# Mutations in a nanobody designed against a GNAT family N-acetyltransferase

The target is a GNAT family N-acetyltransferase from Planctomycetia.

Target sequence: MNIPTTVNSLNDEPFAVVEQFSEVQIVQLHELVQQQWWGGKRTLEQVRIMAANSSLTIGLADAASGRLIGFCRALTDFIFRATIYDVMVDRAYQGQGLGGKLLDTLCNHPRMQEVSQIYLACEPRLFPFYERWGFKVYEARTEWMVKVQREEL

Starting nanobody, numbered sequentially along the chain: QVQLVESGGGSVQAGGSLRLSCAASGVTIRNYDLGWFRQAPGKQREFVAAITKADGRTYYADSVKGRFTITRDNAKNTMYLQMDSLKPEDTAVYYCNAERFVGRYSGERYWGQGTQVTVSS

Folding the sequences together gives this model.
């Protein structure tokens, strides 16, 4: 699974896009997940399984070091529906437009161009951010139902 | 042409120490992220430790933190894993790994053939 990111892209961007991850980058992805309020209990192995089984994964790596400092993923059939999860930028790298670079890369990905609808869930404070990519709060006739299989203790 | 060769494995009693080496040829390890992984019989290969090429930052699995230390010697083109306070659950074949970026969708990845570590109670 793990693919190192090129340090020398054909442009002079300080960050390189990766779509597969080296073993070091999987560890770094786990660290990014641990920074999130929802991710503290996820193990390295769970993160590895998540990455391997996501339909698309997009990472941002520091071009000089290869350190993974940004991530997002989609689950999709590539035709009707996609859902975006886990849009993350390392705290030390926030404020540089990298969340936008992740979304640009994912939404403009060639394999995503046939998808009819793209969904995500986010805190209301992030609505202005995602609206820049055309997301709107969506009120449909259908409702989400959940089956909880694992209780948190 | 690229080879990673582990050595330093063996049998030791619980509480003992071993030092594994990974000698590289055909590549210059200074340009690679380096790691150690292990696989016990019947289990999947699991991450043990890594050291980055750029800033030398180290990473450890929770099960080995404080007991294992990864280092690299670029002059000898060799990396090491110092294993202290060994436990029976550390028994496994240990593999070294070297990786670097080569493109958005691809990269260089090399694995050694492994060295056995056996820790007796």
């Amino acid at each position: 699974m793990n693919i190192p990111t090129t340090v020398n892209s054909l442009n002079d961007e300080p960050f390189a896009v990766v779509e597969q991850f080296s073993e070091v980058q999987i560890v770094q992805l786990h660290e990014l997940v641990q920074q999130q309020w929802w991710g503290g209990k996820r193990t390295l192995e769970q993160v590895r399984i998540m990455a391997a089984n996501s339909s698309l994964t997009i990472g941002l790596a520091d071009a000089a070091s290869g350190r993974l400092i940004g991530f997002c993923r989609a689950l999709t059939d590539f035709i009707f529906r996609a859902t975006i999860y886990d849009v993350m930028v390392d705290r030390a790298y926030q404020g540089q437009g990298l969340g936008g670079k992740l979304l640009d890369t994912l939404c403009n990905h060639p394999r995503m161009q046939e998808v009819s609808q793209i969904y995500l869930a986010c805190e209301p404070r992030l609505f202005p951010f995602y609206e820049r990519w055309g997301f709107k709060v969506y009120e449909a006739r259908t409702e989400w139902m959940v089956k909880v299989q694992r209780e948190e203790l | 042409q690229v080879q990673l060769v582990e050595s330093g494995g063996g049998s030791v009693q619980a509480g003992g120490s071993l030092r594994l080496s990974c000698a590289a040829s055909g590549v210059t390890i200074r340009n690679y992220d380096l790691g150690w992984f292990r696989q016990a019989p019947g289990k999947q290969r699991e991450f043990v430790a890594a050291i980055t090429k750029a800033d030398g930052r180290t990473y450890y699995a929770d099960s080995v933190k404080g007991r294992f230390t990864i280092t690299r010697d670029n002059a000898k083109n060799t990396m090491y894993l110092q294993m202290d306070s060994l436990k029976p659950e550390d028994t496994a074949v240990y593999y070294c790994n070297a990786e670097r970026f080569v493109g958005r969708y691809s990269g260089e990845r090399y694995w050694g053939q492994g060295t056995q570590v056996t820790v007796s109670s």

All structures and outcomes here are computational predictions, and none has been tested by experiment.

## Glu99→Arg/Gly107→Val

Relative to the starting design, Glu99→Arg/Gly107→Val makes the predicted interaction with the target much weaker. Both positions lie in the binder's CDR3, where Gly107 has no steady contact. Glu99 rests against target Ser22 and Glu23 and hydrogen-bonds to the Glu23 backbone, despite their like charges. Arginine might seem a better partner for Glu23, yet the variant has no reliable binding pose. The effects of the two mutations cannot be separated, and neither is kept.

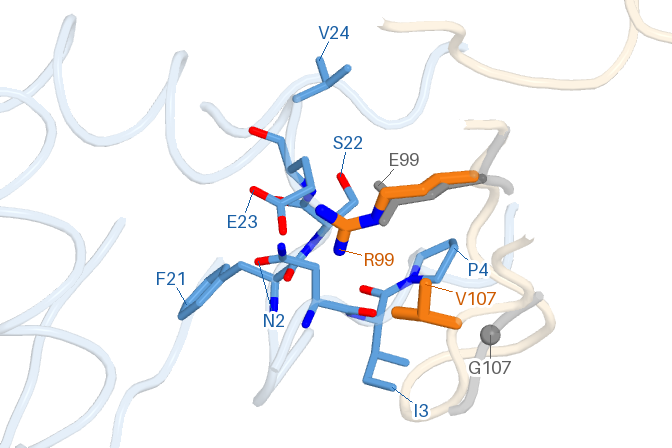
Glu99→Arg/Gly107→Val laid onto the earlier pose near target Phe21 to Val24, with old side chains gray, new ones orange and target residues blue. In every panel, a dashed line is a polar contact in that particular model; the description keeps to bonds found in a majority of the models.

## Asp33→Leu/Lys53→Ile

Once Asp33→Leu/Lys53→Ile is in the sequence, predicted affinity is far lower. In the starting design, Asp33 of CDR1 lies against target Val24, and Lys53 of CDR2 hydrogen-bonds to the backbone of target Ser65. Leucine looks a natural neighbor for valine, but the variant cannot be placed on the target with confidence. Either mutation could be responsible, and both are discarded.

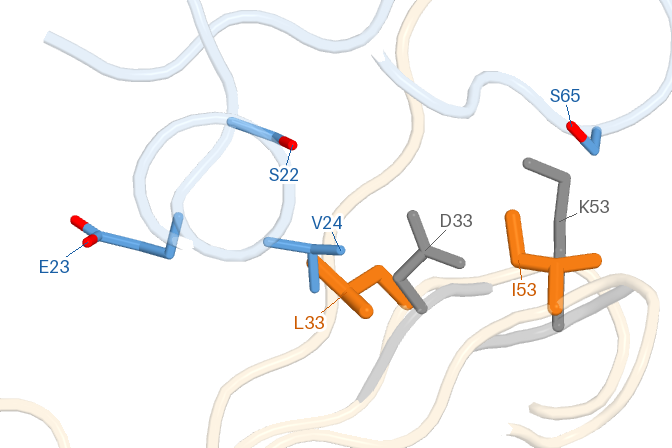
Asp33→Leu/Lys53→Ile laid onto the earlier pose, with target Ser22, Glu23, Val24 and Ser65.

## Glu99→Lys/Glu108→Tyr

The computed affinity conferred by Glu99→Lys/Glu108→Tyr trails that of the running best by a wide margin. Binder Glu108, in CDR3, has no lasting contact to lose, whereas Glu99 sits on target Ser22 and Glu23. No dependable pose emerges. A second variant with a positive charge at position 99 thus fares badly, which suggests that local fit matters more than charge pairing with Glu23, although the accompanying mutations leave this uncertain. The starting design remains the running best.

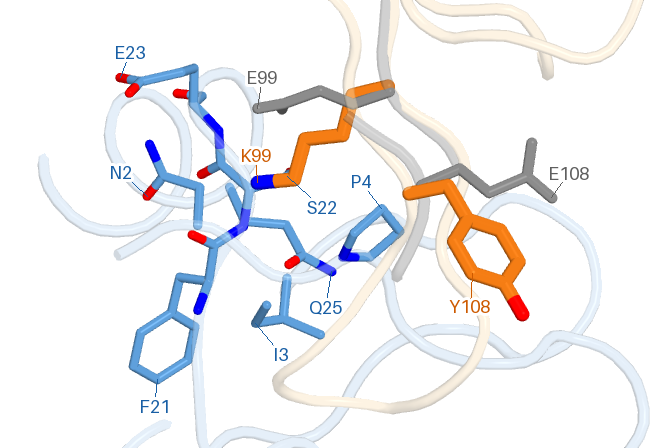
Glu99→Lys/Glu108→Tyr laid onto the earlier pose, near target Phe21, Ser22, Glu23 and Gln25.

## Tyr59→Pro

Compared with the running best, Tyr59→Pro greatly weakens the modelled interaction. Tyr59 of CDR2 lies across Val27, Gln28 and Glu31 on a target helix and hydrogen-bonds to Gln28. With proline, the binder has no well-defined position on the target. The likely cause is loss of the broad aromatic side chain that covers the helix, and proline may also distort the binder's backbone. Tyr59 stays.

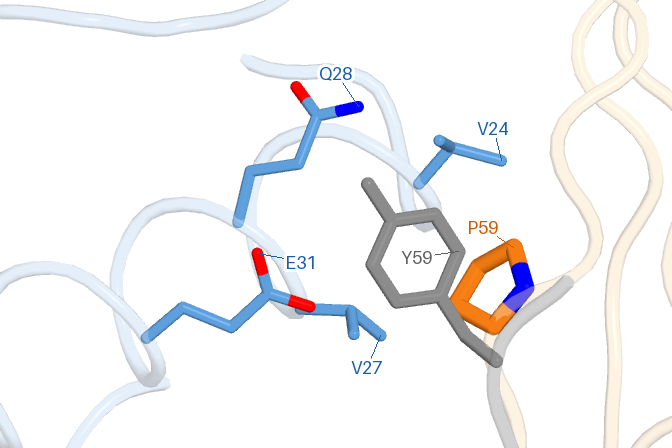
Tyr59→Pro, with target Val24, Val27, Gln28 and Glu31.

## Phe101→Gln

With Phe101→Gln in the sequence, affinity is predicted to be higher. Phe101, in CDR3, only grazes target Gln25. Glutamine hydrogen-bonds to that residue and to the backbone of target Gln20, and it also contacts target Val18, while the binder's pose shifts. The site appears to suit a flexible amide, which can donate and accept hydrogen bonds as a phenyl ring cannot. This variant becomes the running best.

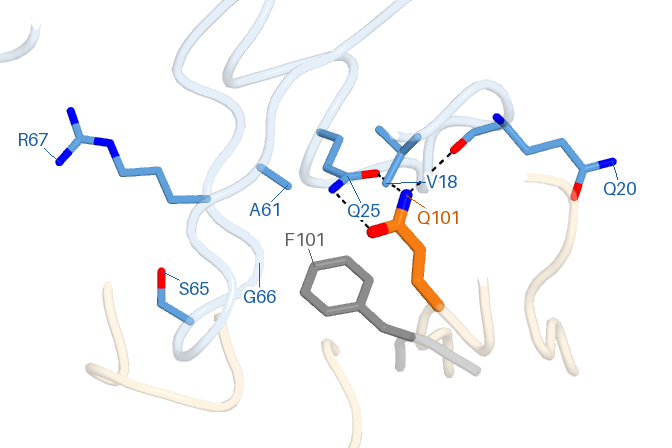
Phe101→Gln, with target residues including Val18, Gln20 and Gln25.

## Asn97→Arg

The affinity expected with Asn97→Arg falls far below that of the running best. Asn97, at the base of CDR3, makes only marginal contact with target Glu23. Arginine could in principle form a salt bridge there, but no credible pose is found. So slight an original contact does not explain the loss, though the longer side chain may crowd the interface or disturb the loop. Asn97 is retained.

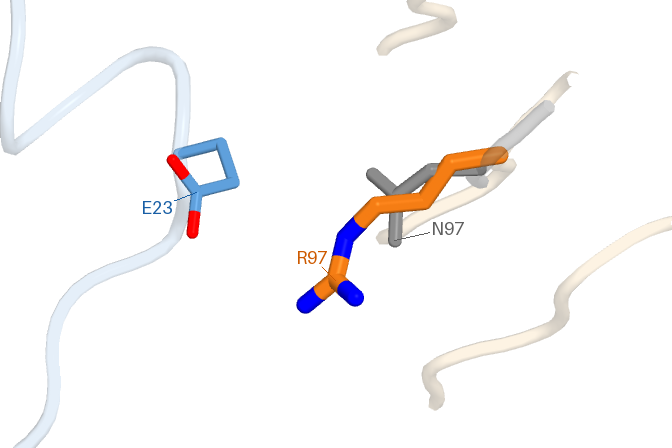
Asn97→Arg beside target Glu23.

## Tyr59→Ser/Tyr105→Phe

Relative to the running best, Tyr59→Ser/Tyr105→Phe makes the predicted interaction much weaker. In the running best, binder Tyr59 covers target Val27 and Glu31, and Tyr105 of CDR3 leans on target Glu19. The variant lacks a reliable pose. Serine offers a hydroxyl but no ring, so the result agrees with the proline trial in suggesting that position 59 needs bulk. A contribution from Phe105 cannot be excluded, and neither mutation is kept.

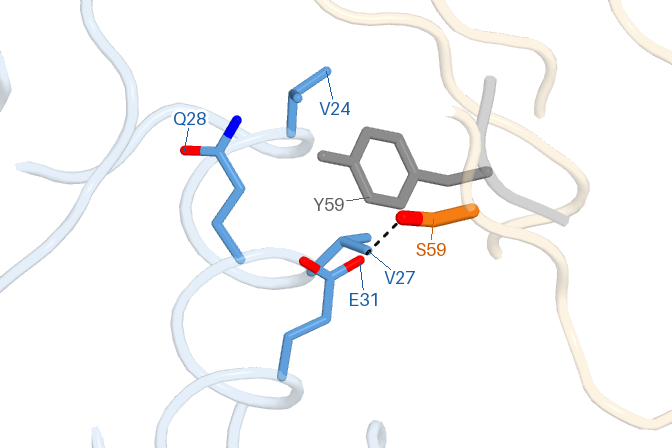
Tyr59→Ser, with target Val24, Val27, Gln28 and Glu31.

## Asp33→Ser/Tyr105→Leu

Once Asp33→Ser/Tyr105→Leu is introduced, computed affinity drops sharply. The mutations replace the binder side chains that touch target Val24 and Glu19, respectively, and the complex no longer has a dependable arrangement. Variants with either a hydrophobic or a small polar residue at position 33 have now lost the pose. This hints at a specific role for aspartate, but neither replacement is tested alone. The running best is unchanged.

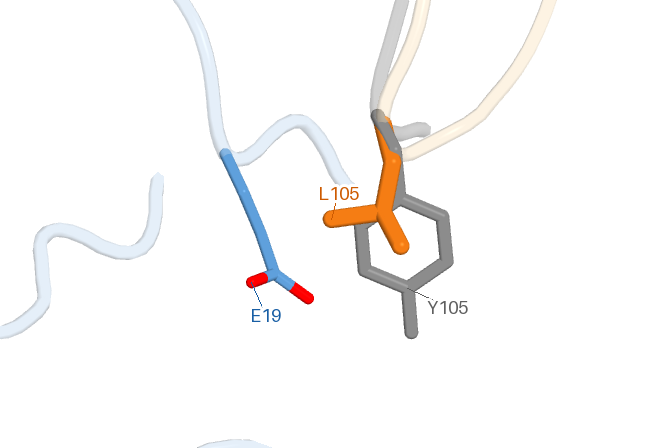
Tyr105→Leu beside target Glu19.

## Tyr105→Arg

The predicted affinity conferred by Tyr105→Arg roughly equals that of the running best. Arginine lies against target Glu19 as tyrosine does, without forming a salt bridge, and the neighboring binder Arg104 gains a contact with target Val18. Position 105 therefore seems not to require an aromatic ring, and a positive charge brings no clear benefit. Tyr105 is carried forward.

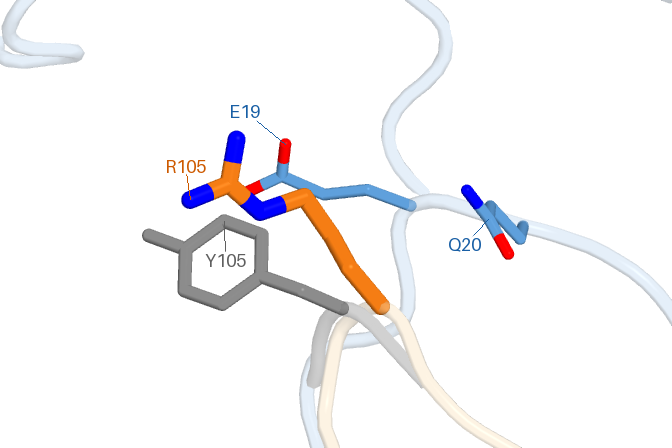
Tyr105→Arg, with target Glu19 and Gln20.

## Glu99→Gln/Arg109→Lys

Against the running best, Glu99→Gln/Arg109→Lys leaves the modelled interaction far weaker. Gln99 preserves the contacts with target Ser22 and Glu23, including the backbone hydrogen bond, and removes the clash of like charges. At position 109 of CDR3, however, arginine hydrogen-bonds to the backbone of target Phe21, whereas lysine makes no steady contact. The visible loss points to Arg109, whose guanidinium group reaches farther than a lysine amine, but the pairing prevents a firm assignment. Both mutations are dropped.

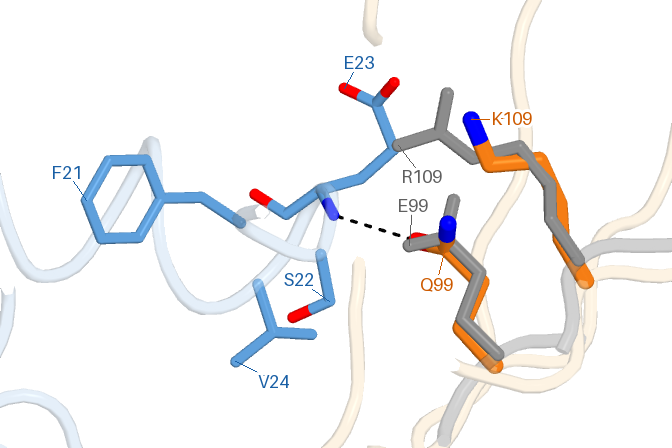
Glu99→Gln/Arg109→Lys, with target Phe21, Ser22, Glu23 and Val24.

## Gly107→Ile

With Gly107→Ile in place, predicted affinity rises. Glycine at this CDR3 position has no persistent contact, while isoleucine settles against the target loop formed by Gln20, Phe21 and Ser22. The branched hydrophobic side chain probably buries surface that glycine leaves uncovered. Since valine is chemically similar, the result also suggests that Arg99 was the more damaging mutation in the first trial, although that trial used a different background. Ile107 joins Gln101 in the new running best.

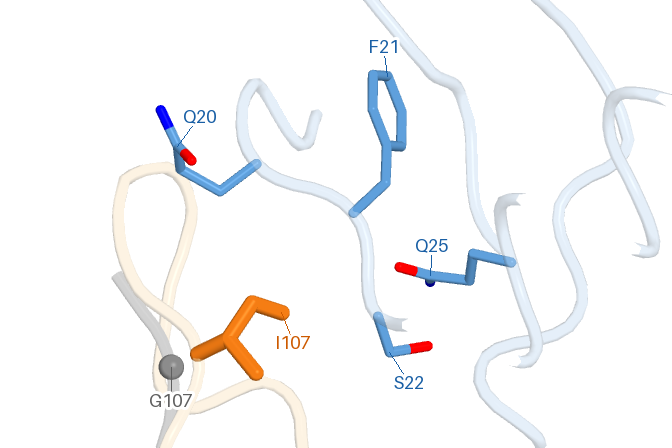
Gly107→Ile, with target Gln20, Phe21, Ser22 and Gln25.

## Ala54→Tyr

The affinity computed for Ala54→Tyr about matches that of the running best. Ala54 of CDR2 touches target Ser65, and tyrosine extends the contact to target Ala64. This loop evidently leaves room for a large ring, but the extra contact alone brings no clear gain. The running best keeps Ala54.

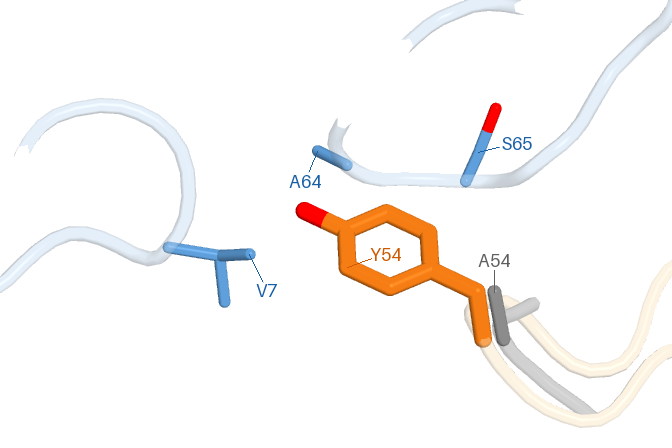
Ala54→Tyr, with target Val7, Ala64 and Ser65.

## Lys53→Phe/Ala54→Tyr

Relative to the running best, Lys53→Phe/Ala54→Tyr makes the predicted interaction stronger. By this stage binder Lys53 only brushes target Ser65, whereas phenylalanine rests against both Thr6 and Ser65 of the target. Tyr54 again contacts target Ala64 and Ser65, and binder Gln101 gains a contact with target Val7. Because Tyr54 alone is neutral, Phe53 makes the difference, plausibly by spanning the two target loops with its ring. Whether it needs Tyr54 beside it is untested. Both mutations enter the running best.

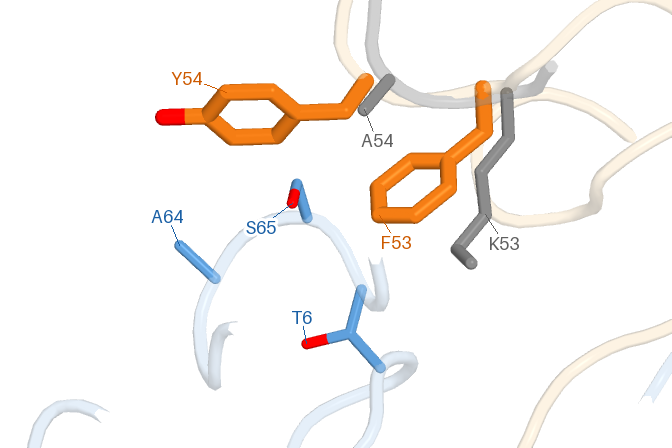
Lys53→Phe/Ala54→Tyr, with target Thr6, Ala64 and Ser65.

## Arg104→Val

Once Arg104→Val is in the sequence, expected affinity is lower. Arg104 of CDR3 lies along target Val17 and Glu19, and it holds Glu19 through both a salt bridge and a backbone-to-backbone hydrogen bond. Valine keeps the backbone bond and touches target Val18 and Glu19, but loses the salt bridge and the Val17 contact. Binder Gln101 also loses contact with target Val7. Arginine's length and charge both appear useful here, and it is retained.

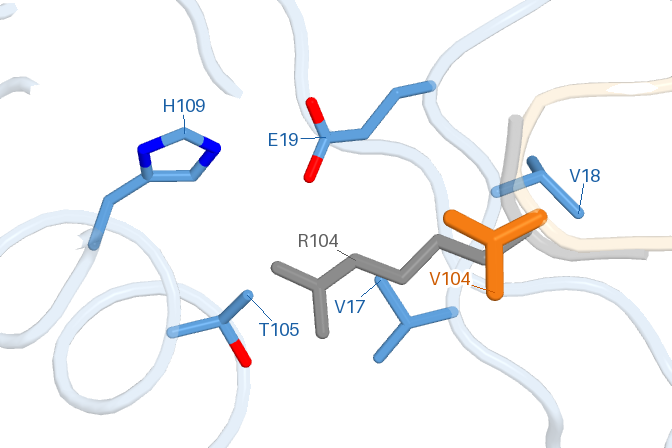
Arg104→Val, with target residues including Val17, Val18 and Glu19.

## Arg104→Tyr/Tyr105→Leu

The predicted affinity conferred by Arg104→Tyr/Tyr105→Leu trails that of the running best. Tyr104 makes backbone hydrogen bonds with target Glu19 and Gln20, and both new side chains touch Glu19. The salt bridge to Glu19 and the contact with target Val17 are again missing. Elsewhere, binder Arg57 loses its salt bridge to target Glu31, and binder Gln101 its contact with target Val7. Removal of arginine is the likeliest cause given the valine result, although Leu105 may contribute. Neither mutation is kept.

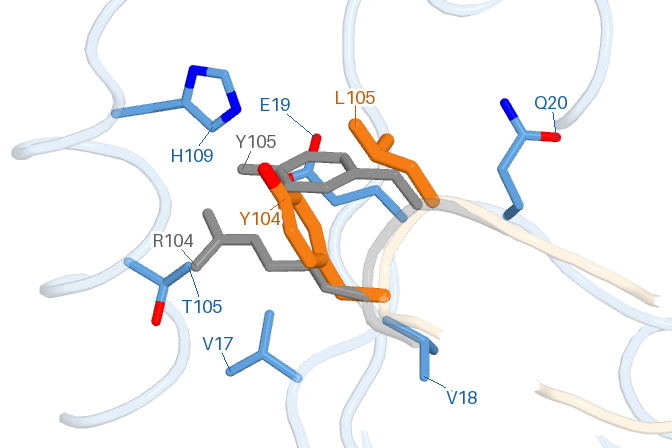
Arg104→Tyr/Tyr105→Leu, with target residues including Val17, Val18, Glu19 and Gln20.

## The final design

The best design overall carries Lys53→Phe/Ala54→Tyr/Phe101→Gln/Gly107→Ile. Its interface is modelled with confidence, and it is predicted to bind far more strongly than the starting design.

Final sequence: QVQLVESGGGSVQAGGSLRLSCAASGVTIRNYDLGWFRQAPGKQREFVAAITFYDGRTYYADSVKGRFTITRDNAKNTMYLQMDSLKPEDTAVYYCNAERQVGRYSIERYWGQGTQVTVSS

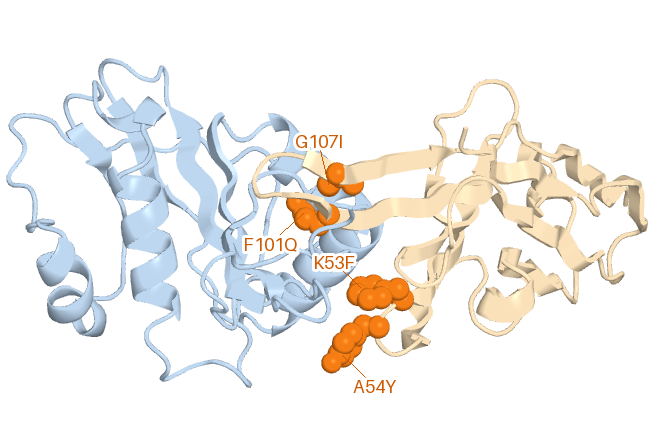
The whole final complex, with the target pale blue, the binder pale orange and side chains that differ from the start shown as orange spheres.

## What the predictions favor for this target

The predictions favor a CDR3 that follows the target from Val17 to Gln25, combining hydrogen bonds with close packing. It needs a long, positive side chain at position 104 for target Glu19, an amide at 101 for target Gln25 and the Gln20 backbone, and a branched hydrophobic residue at 107 against the Gln20 to Ser22 loop. Glu99 and Arg109, which bond to the target backbone at Glu23 and Phe21 respectively, are best kept, although they were changed only in combinations. Position 105 appears more tolerant.

On the target helix, the favored binder keeps the ring of Tyr59 over Val27 and Gln28, with Asp33 against Val24. Binder Arg57 pairs with target Glu31, and the framework residues Phe37 and Phe47 together cover target Glu23, Val27 and Leu44, though these binder positions were never varied. Aromatic residues at binder positions 53 and 54 suit the target loops around Thr6 and Ser65.

The predictions argue against shrinking Tyr59, removing the charge of Arg104 or replacing Asp33 without further evidence. They also discourage placing long, positive side chains at binder position 97 or 99 simply because target Glu23 is nearby, as every such variant loses its pose. The predicted gains come instead from positions that had little or no contact, where a suitable side chain can engage more of the target.